# Mutating a nanobody against a Paraburkholderia plasmid stabilization protein

Target, a plasmid stabilization protein from Paraburkholderia: MTHRVVILESAEDDIREIRRYVVSQFGQNTWSQTWSTLKQTIRRLADFPDSGGRVDELRELNMIQFRQVISGANRVVYQVADDMVYVHVVCDSRMDLTALLHRRLLRSI

Starting nanobody (VHH), numbered sequentially along the chain: QLQLVESGGGLVQAGGSMRLSCAASRNVVIYIMGWHRQAPGKQRELVAKIEDGSTDYADSVKGRFTISRDNTKNTVYLQMNSLKVEDTAVYYCAALLSGEPGVYWGQGTQVTVSS

In silico complex, binder last:
Amino acid sequence: MTHRVVILESAEDDIREIRRYVVSQFGQNTWSQTWSTLKQTIRRLADFPDSGGRVDELRELNMIQFRQVISGANRVVYQVADDMVYVHVVCDSRMDLTALLHRRLLRSI
Amino acid sequence: QLQLVESGGGLVQAGGSMRLSCAASRNVVIYIMGWHRQAPGKQRELVAKIEDGSTDYADSVKGRFTISRDNTKNTVYLQMNSLKVEDTAVYYCAALLSGEPGVYWGQGTQVTVSS
């Protein structure tokens, strides 16, 4: 069953921040490629909602409803509920965002 | 929650020009923005779209219509030149964020081209 994907406003903000950074540092062509890769990753979640792995930063909080997938240099943190996929966070996969993930995802629960 | 408000429609003589505007309630830089139209008794059809500066047009309007955007004003425009009676329709602004299940639509603005 194909799921419906919703990009939450906080994740839209994340994407706009990534765009601002990438365009500033690397230019529009790099952003276009980055965005194409992100879109493809997010679209695939509609058909493969269970493809993401655990979010290690959330392990000790037993927040098993969240998963993540890697998209180039970024990661996408999402939640599957019924026939929906909610994209919560898009961030650089190499950054330690433990505090952000705890704060943002705890409040969304 | 994205809201789109069209303006600029009205009555124009064939051969004339008109510019439509679509104001977005927030930053739409990562969206595919577009204009669709629906004539009475017909299906809504894509007229023009823009993503990352790349534009695409329906064959029936190529060379006459131009889509553009001003990201500092969160506004998308449709410049319509050499208008024909066949261009008479309600024009709708649309916004799509890839991966989401739906399209955000404006309320529409009527364009009537008289001979």

Structures and outcomes alike were computed, with each verdict coming from a predicted interface rather than an assay.

## Step 1: Y31K

Y31K made predicted binding far weaker than in the starting design, which remained the incumbent. Tyr31 in the binder's CDR1 had rested against target Glu12 and hydrogen-bonded to it. With lysine there, no reliable pose emerged. Lysine can pair with glutamate, but its charge apparently could not replace the rigid ring and well-placed hydroxyl.

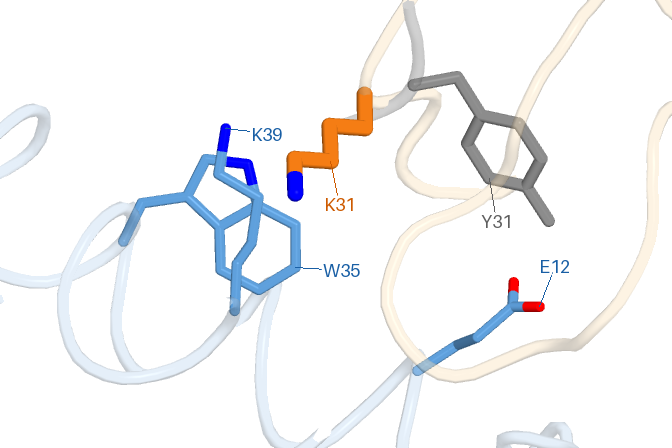
Y31K laid onto the earlier pose, with the old side chain gray, the new one orange, and target Glu12, Trp35 and Lys39 blue. Each close-up shows one of several predicted models, with close polar atoms joined by dashes; the discussion ignores those that don't recur across predictions.

## Step 2: N27W and D52H

The predicted affinity with N27W and D52H trailed the incumbent's by a wide margin. Asn27 in CDR1 had lain against target Arg16 and made a backbone hydrogen bond to it, while Asp52 in CDR2 had only grazed target Gln28, Trp31, Ser32 and Trp35. The variant could not be placed with confidence. A bulky tryptophan may have crowded Arg16, though either mutation could have been responsible.

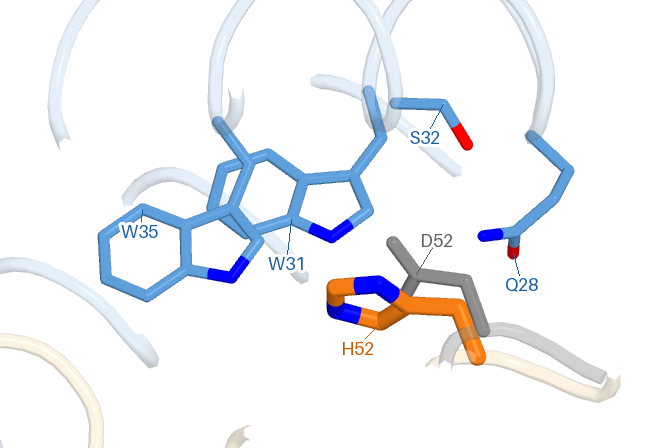
D52H laid onto the earlier pose, beside target Gln28, Trp31, Ser32 and Trp35.

## Step 3: L97R

L97R sharply reduced modelled target engagement relative to the incumbent. Leu97 in CDR3 had nestled among target Ile7, Glu12 and Trp35, and the arginine variant had no dependable pose. Despite the nearby glutamate, this largely hydrophobic patch seemed poorly suited to a long, charged side chain.

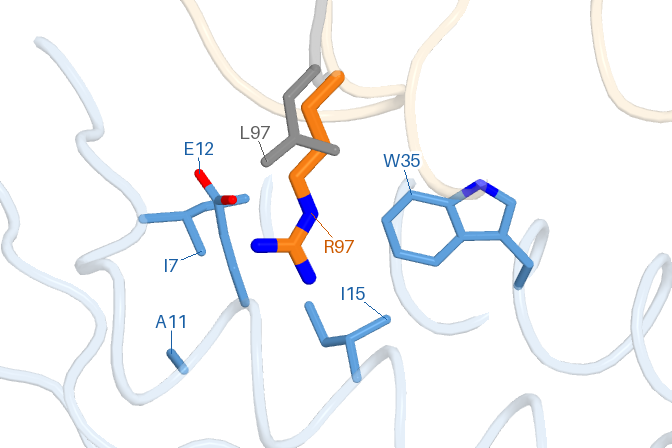
L97R laid onto the earlier pose, among target Ile7, Glu12, Ile15 and Trp35.

## Step 4: V29T and E100Y

Together, V29T and E100Y were strongly unfavorable for predicted binding. Val29 in CDR1 had leaned on target Arg16 and Arg19. Glu100 in CDR3 had touched target Val6 and Ile7, close to the like charge of target Glu12. Any relief from removing that repulsion was not enough, as the pose became uncertain. Threonine's hydroxyl may have suited the arginines' hydrocarbon stems less than valine's methyl, but V29T was never tried alone.

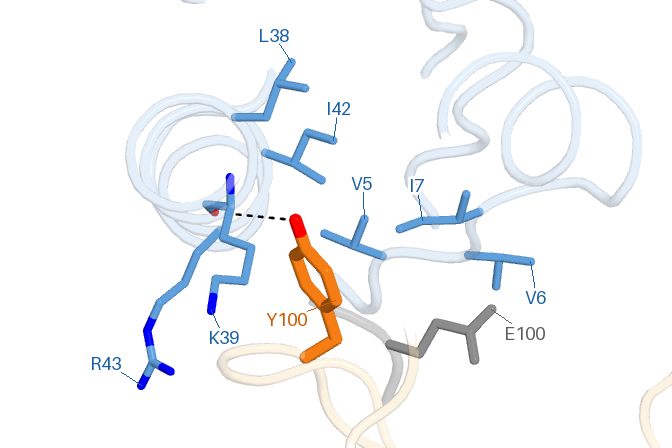
E100Y with target Val5, Val6, Ile7, Lys39, Ile42 and Arg43.

## Step 5: R26Y

R26Y was predicted to leave the binder holding the target far less tightly. Arg26 in CDR1 had formed a salt bridge with target Glu12 while sitting near the positive target Arg16. Tyrosine removed the charge, and no convincing pose remained. The salt bridge was probably worth more than the neighboring repulsion cost.

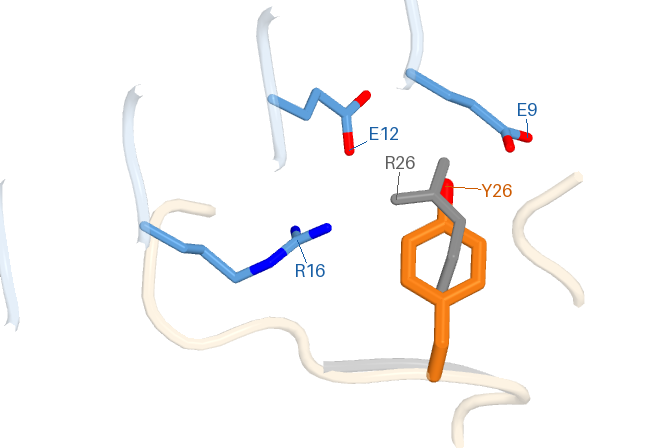
R26Y laid onto the earlier pose, near target Glu9, Glu12 and Arg16.

## Step 6: L96I

L96I strengthened predicted binding to the target, and the variant became the incumbent. Neither leucine nor isoleucine at this CDR3 position kept a consistent contact with the target, so contacts did not explain the gain. The beta-branched side chain may have influenced how the loop sat.

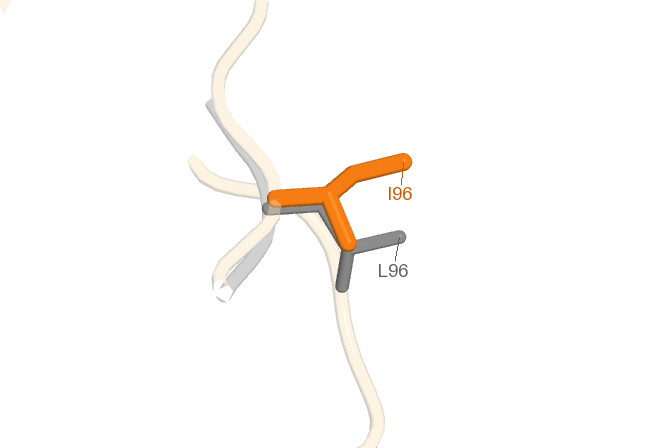
L96I, with no target residue close enough to be drawn.

## Step 7: E100Y

E100Y alone made predicted binding weaker and was not kept. In the new incumbent, binder Glu100 had touched target Val6 and Ile7 and hydrogen-bonded to the Ile7 backbone. Tyr100 instead lay against target Val5, Ile7 and Ile42. In this version of the loop, the hydrophobic packing apparently did not repay the lost hydrogen bond.

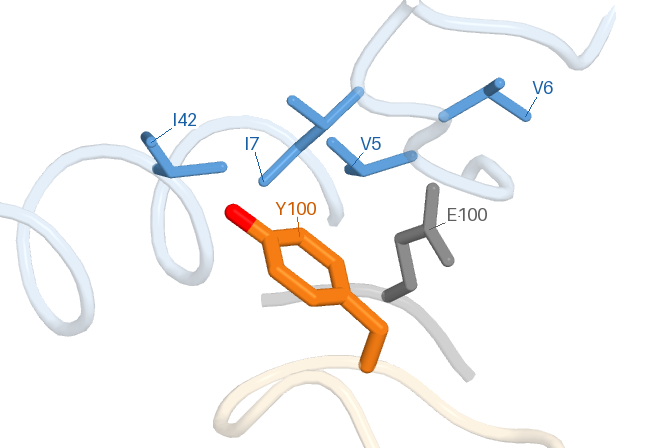
E100Y with target Val5, Val6, Ile7 and Ile42.

## Step 8: E100Y and P101W

The predicted affinity conferred by E100Y and P101W exceeded the incumbent's, and both were carried forward. Binder Pro101 had touched target Arg4, whereas Trp101 spread across target Val5, Ile7, Lys39 and Ile42. Tyr100 left the glutamate's site at target Val6 and Ile7 to pack against and hydrogen-bond with target Arg43. Target Lys39 lost its salt bridge to binder Glu51 and its packing with binder Ser98.

Since E100Y alone had done worse, P101W made the difference in this background, plausibly by covering the hydrophobic surface between the target's strand and helix.

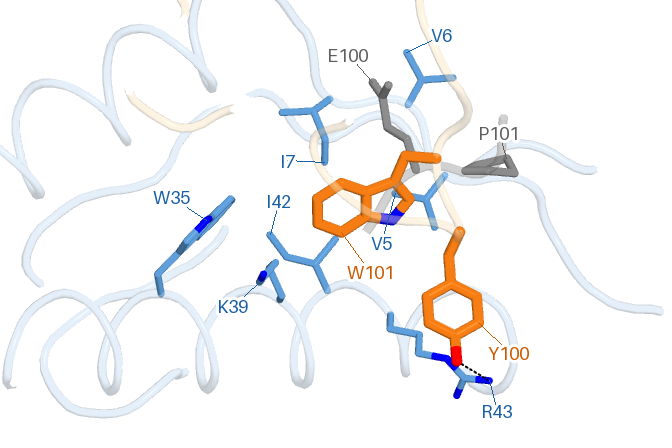
P101W and E100Y with target Val5, Ile7, Lys39, Ile42 and Arg43.

## Step 9: I30Y and L97V

With I30Y and L97V, computed target engagement fell far below the incumbent's. Ile30 in CDR1 had sat against target Ile15 and Arg16, and Leu97 in CDR3 against target Glu12 and Trp35. The variant had no trustworthy pose. Tyrosine may have been too large for its site, or valine too short, and the pair did not distinguish these explanations.

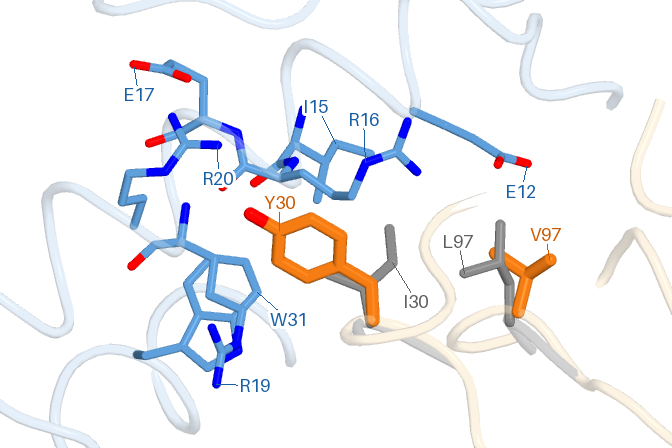
I30Y and L97V laid onto the earlier pose, near target Glu12, Ile15, Arg16 and Arg19.

## Step 10: I30R

I30R was highly unfavorable for predicted binding. Binder Ile30 had fitted against target Ile15 and Arg16, and with arginine the binder's placement became unreliable. The likely reasons were the loss of compact hydrophobic packing and the arrival of a positive charge beside target Arg16 and Arg19.

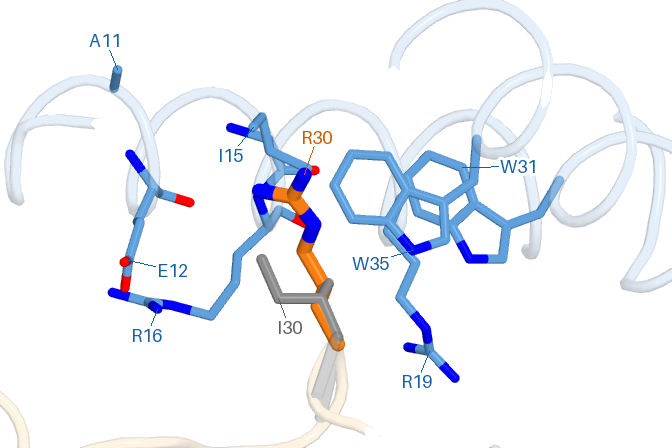
I30R laid onto the earlier pose, among target Ile15, Arg16, Arg19 and Trp35.

## Step 11: S98I

S98I was expected to leave the binder gripping the target more tightly, and it joined the incumbent. Ser98 in CDR3 had only brushed target Lys39. Ile98 packed against target Ile7, Lys39, Ile42 and Arg43 and made a backbone hydrogen bond to Arg43. Isoleucine probably suited this site because the target's isoleucines and the stems of its basic residues offered a nonpolar surface.

Binder Trp101 gave up target Ile7, Lys39 and Ile42 and picked up Arg4. Binder Ile30 also reached target Trp35, and binder Glu51 regained its salt bridge to Lys39.

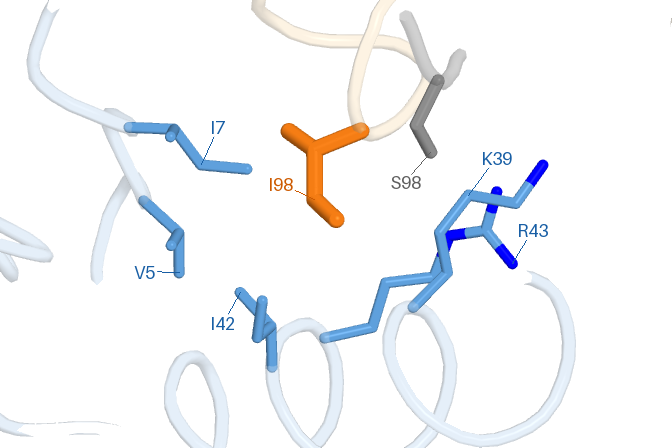
S98I with target Val5, Ile7, Lys39, Ile42 and Arg43.

## Step 12: R26Y and W101G

R26Y with W101G greatly weakened predicted binding. Binder Arg26 had formed salt bridges with target Glu9 and Glu12, whereas Tyr26 merely rested on target Arg16. Binder Trp101 had contacted target Arg4, Val5 and Ala46 and hydrogen-bonded to the Val5 backbone, but Gly101 only skimmed Val5 and Ile7.

The pose shifted. Binder Glu51 and Asp52 gained salt bridges to target Arg43 and Lys39, respectively, while target Arg16 lost its hydrogen bond with binder Asn27 and its packing with Val29 and Ile30. Step 5 suggested that losing Arg26 contributed, although the glycine's share was unknown.

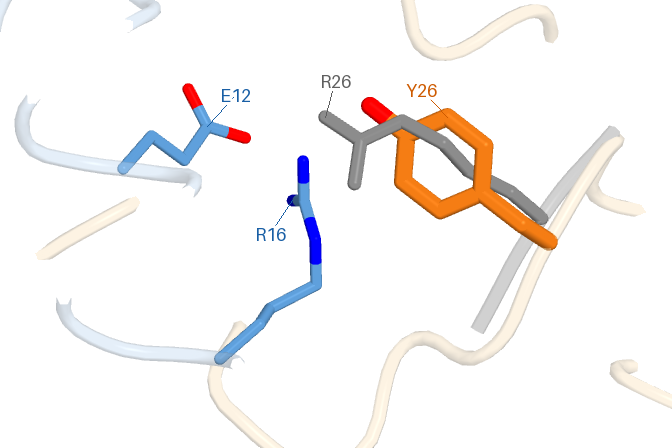
R26Y near target Glu12 and Arg16, with the old binder laid onto the new pose.

## Step 13: Y31S and I98S

Y31S and I98S made modelled binding much weaker. Binder Tyr31 had packed and hydrogen-bonded at target Glu12, and binder Ile98 had filled the site around target Ile7, Lys39, Ile42 and Arg43. No credible pose was found. Serine was probably too small for either role, consistent with isoleucine's advantage in step 11.

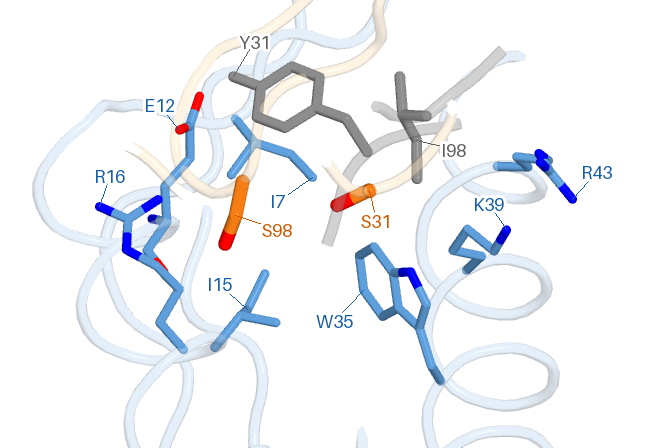
I98S and Y31S laid onto the earlier pose, with target Ile7, Glu12, Trp35, Lys39 and Arg43.

## Step 14: N27E and I98T

The computed affinity with N27E and I98T lagged far behind the incumbent's. Binder Asn27 had engaged target Arg16, and binder Ile98 the patch around target Ile7 and Ile42, but the new pose was too uncertain to interpret. Threonine kept isoleucine's branching with less bulk and more polarity, which may have spoiled the packing. Its effect could not be separated from that of N27E.

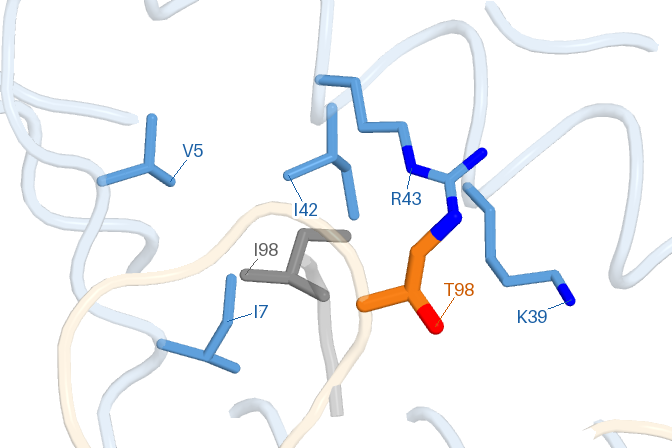
I98T with target Val5, Ile7, Lys39, Ile42 and Arg43.

## Step 15: E51Y and I98Y

The predicted effect of E51Y and I98Y on target engagement was a steep reduction. Glu51 in CDR2 had formed a salt bridge with target Lys39, which binder Ile98 also touched. The variant lacked a well-defined pose. Tyr51 could not supply the negative charge, and Tyr98 may have been too bulky for the isoleucine's site, so either could have hurt.

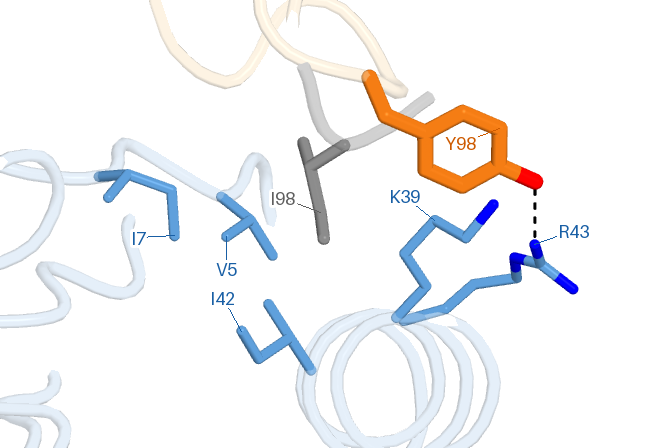
I98Y with target Val5, Ile7, Lys39, Ile42 and Arg43.

## Step 16: E51Y and I98S

E51Y with I98S was very unfavorable for computed binding. The binder again gave up the charge facing target Lys39 and the isoleucine against target Ile7 and Ile42, and again could not be placed reliably. Both large and small replacements at position 98 had now fared badly, but the shared E51Y prevented a clean conclusion about size.

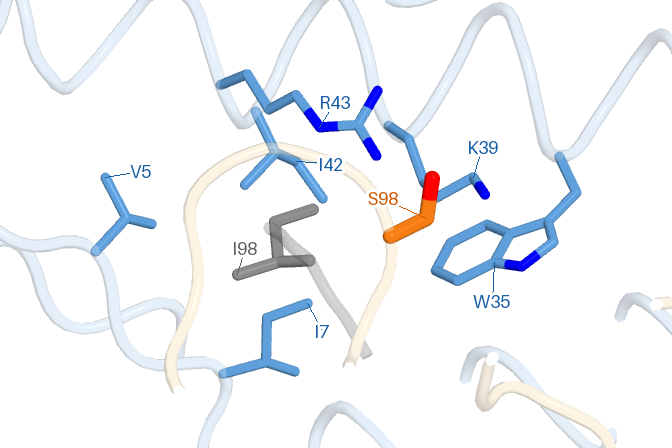
I98S laid onto the earlier pose, near target Ile7, Lys39, Ile42 and Arg43.

## Step 17: G53T and W101P

By prediction, G53T and W101P left the binder holding the target more tightly, and both entered the incumbent. Position 53 in CDR2 had no stable target contact before or after. The restored Pro101 had none either, giving up tryptophan's contacts with target Arg4, Val5 and Ala46. However, binder Tyr100 now lay against target Arg4 and Val6 and formed a backbone-to-backbone hydrogen bond with Val5. Binder Arg26 was no longer close to target Arg16, and binder Ile30 lost a backbone hydrogen bond to target Trp35.

With Ile98 covering the hydrophobic patch, tryptophan may have become dispensable, and proline may have helped align Tyr100 with the target's strand. Neither mutation was tested alone.

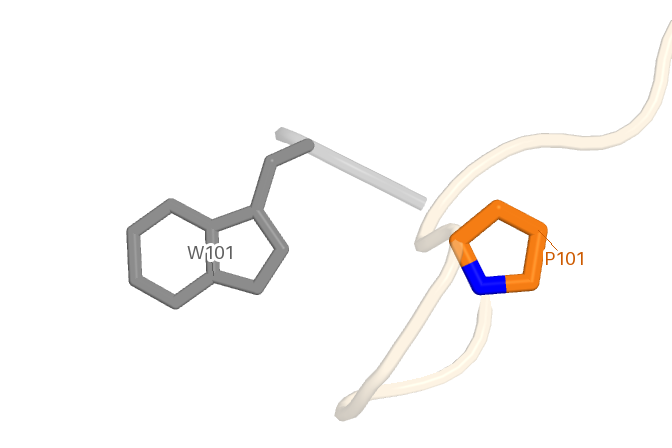
W101P, with the old binder laid onto the new pose and no target residue close enough to be drawn.

## Step 18: N27E and L97N

N27E and L97N severely weakened predicted binding, and the incumbent stood. Binder Glu27 kept asparagine's contacts with target Arg16 and added a salt bridge to target Arg20. Binder Asn97 scarcely reached target Glu12, where leucine had packed against Ile7, Glu12 and Trp35.

Elsewhere, binder Arg26 gained a salt bridge to target Asp13 but again approached Arg16, and binder Asp52 moved its hydrogen bond from target Gln28 to Ser32. Binder Val29 and Tyr31 lost their packing against target Arg16 and Glu12, respectively. The new polar contacts apparently could not offset the lost packing, in keeping with step 3, though L97N was not isolated.

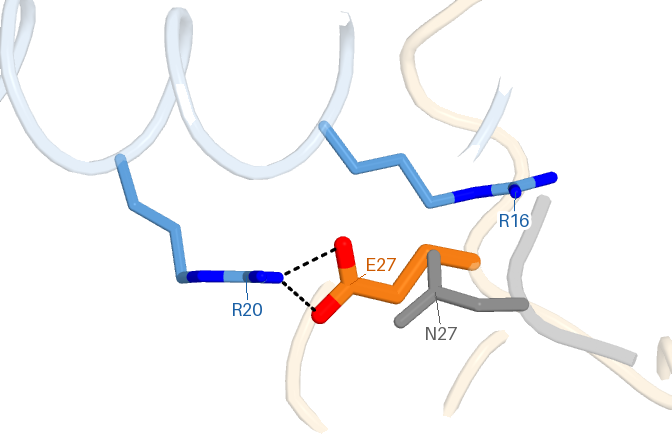
N27E with target Arg16 and Arg20.

## The final design

The best design came from step 17 and differed from the start by G53T, L96I, S98I and E100Y. Its predicted binding was far better than the starting design's, and its interface was modelled with confidence.

Final sequence: QLQLVESGGGLVQAGGSMRLSCAASRNVVIYIMGWHRQAPGKQRELVAKIEDTSTDYADSVKGRFTISRDNTKNTVYLQMNSLKVEDTAVYYCAAILIGYPGVYWGQGTQVTVSS

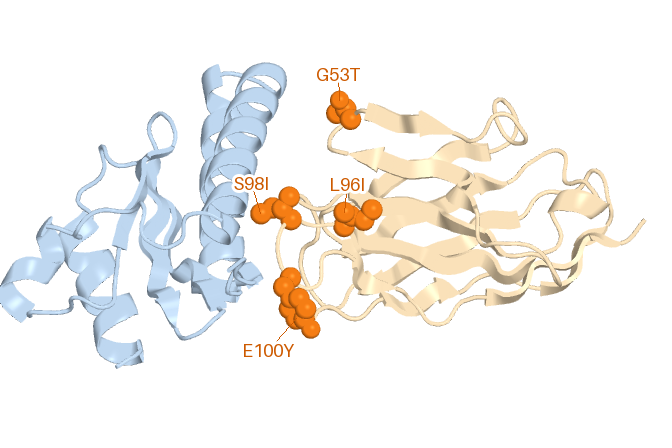
The whole final complex, with the target pale blue, the binder pale orange and the side chains that differ from the start as orange spheres.

## What this target wants from a binder

In CDR1, the predictions favored a mix of charge and close packing along the target's helix. Binder Arg26 supplied a positive charge for target Glu9 and Glu12, and Tyr31 a ring and hydrogen bond for Glu12. The compact hydrophobic Val29 and Ile30 together covered target Ile15, Arg16, Arg19 and Trp35, while Asn27 held Arg16 through a backbone hydrogen bond. In CDR2, the best design kept acidic Glu51 opposite target Lys39 and Asp52 bonded to target Gln28, though neither was mutated alone.

In CDR3, the predictions favored medium-sized aliphatic side chains: Leu97 against target Ile7 and Trp35, and Ile98 against target Ile7 and Ile42. Isoleucine at position 96 helped without steady contact. Positions 100 and 101 depended on their neighbors, with Tyr100 a loss on its own in step 7 but lying along the target's strand in the best design.

The predictions disfavored removing the charge at binder position 26 and putting positive side chains at 30, 31 or 97. Paired mutations also argued, less directly, against polar or oversized replacements at 97 and 98, and against trading established packing for new salt bridges.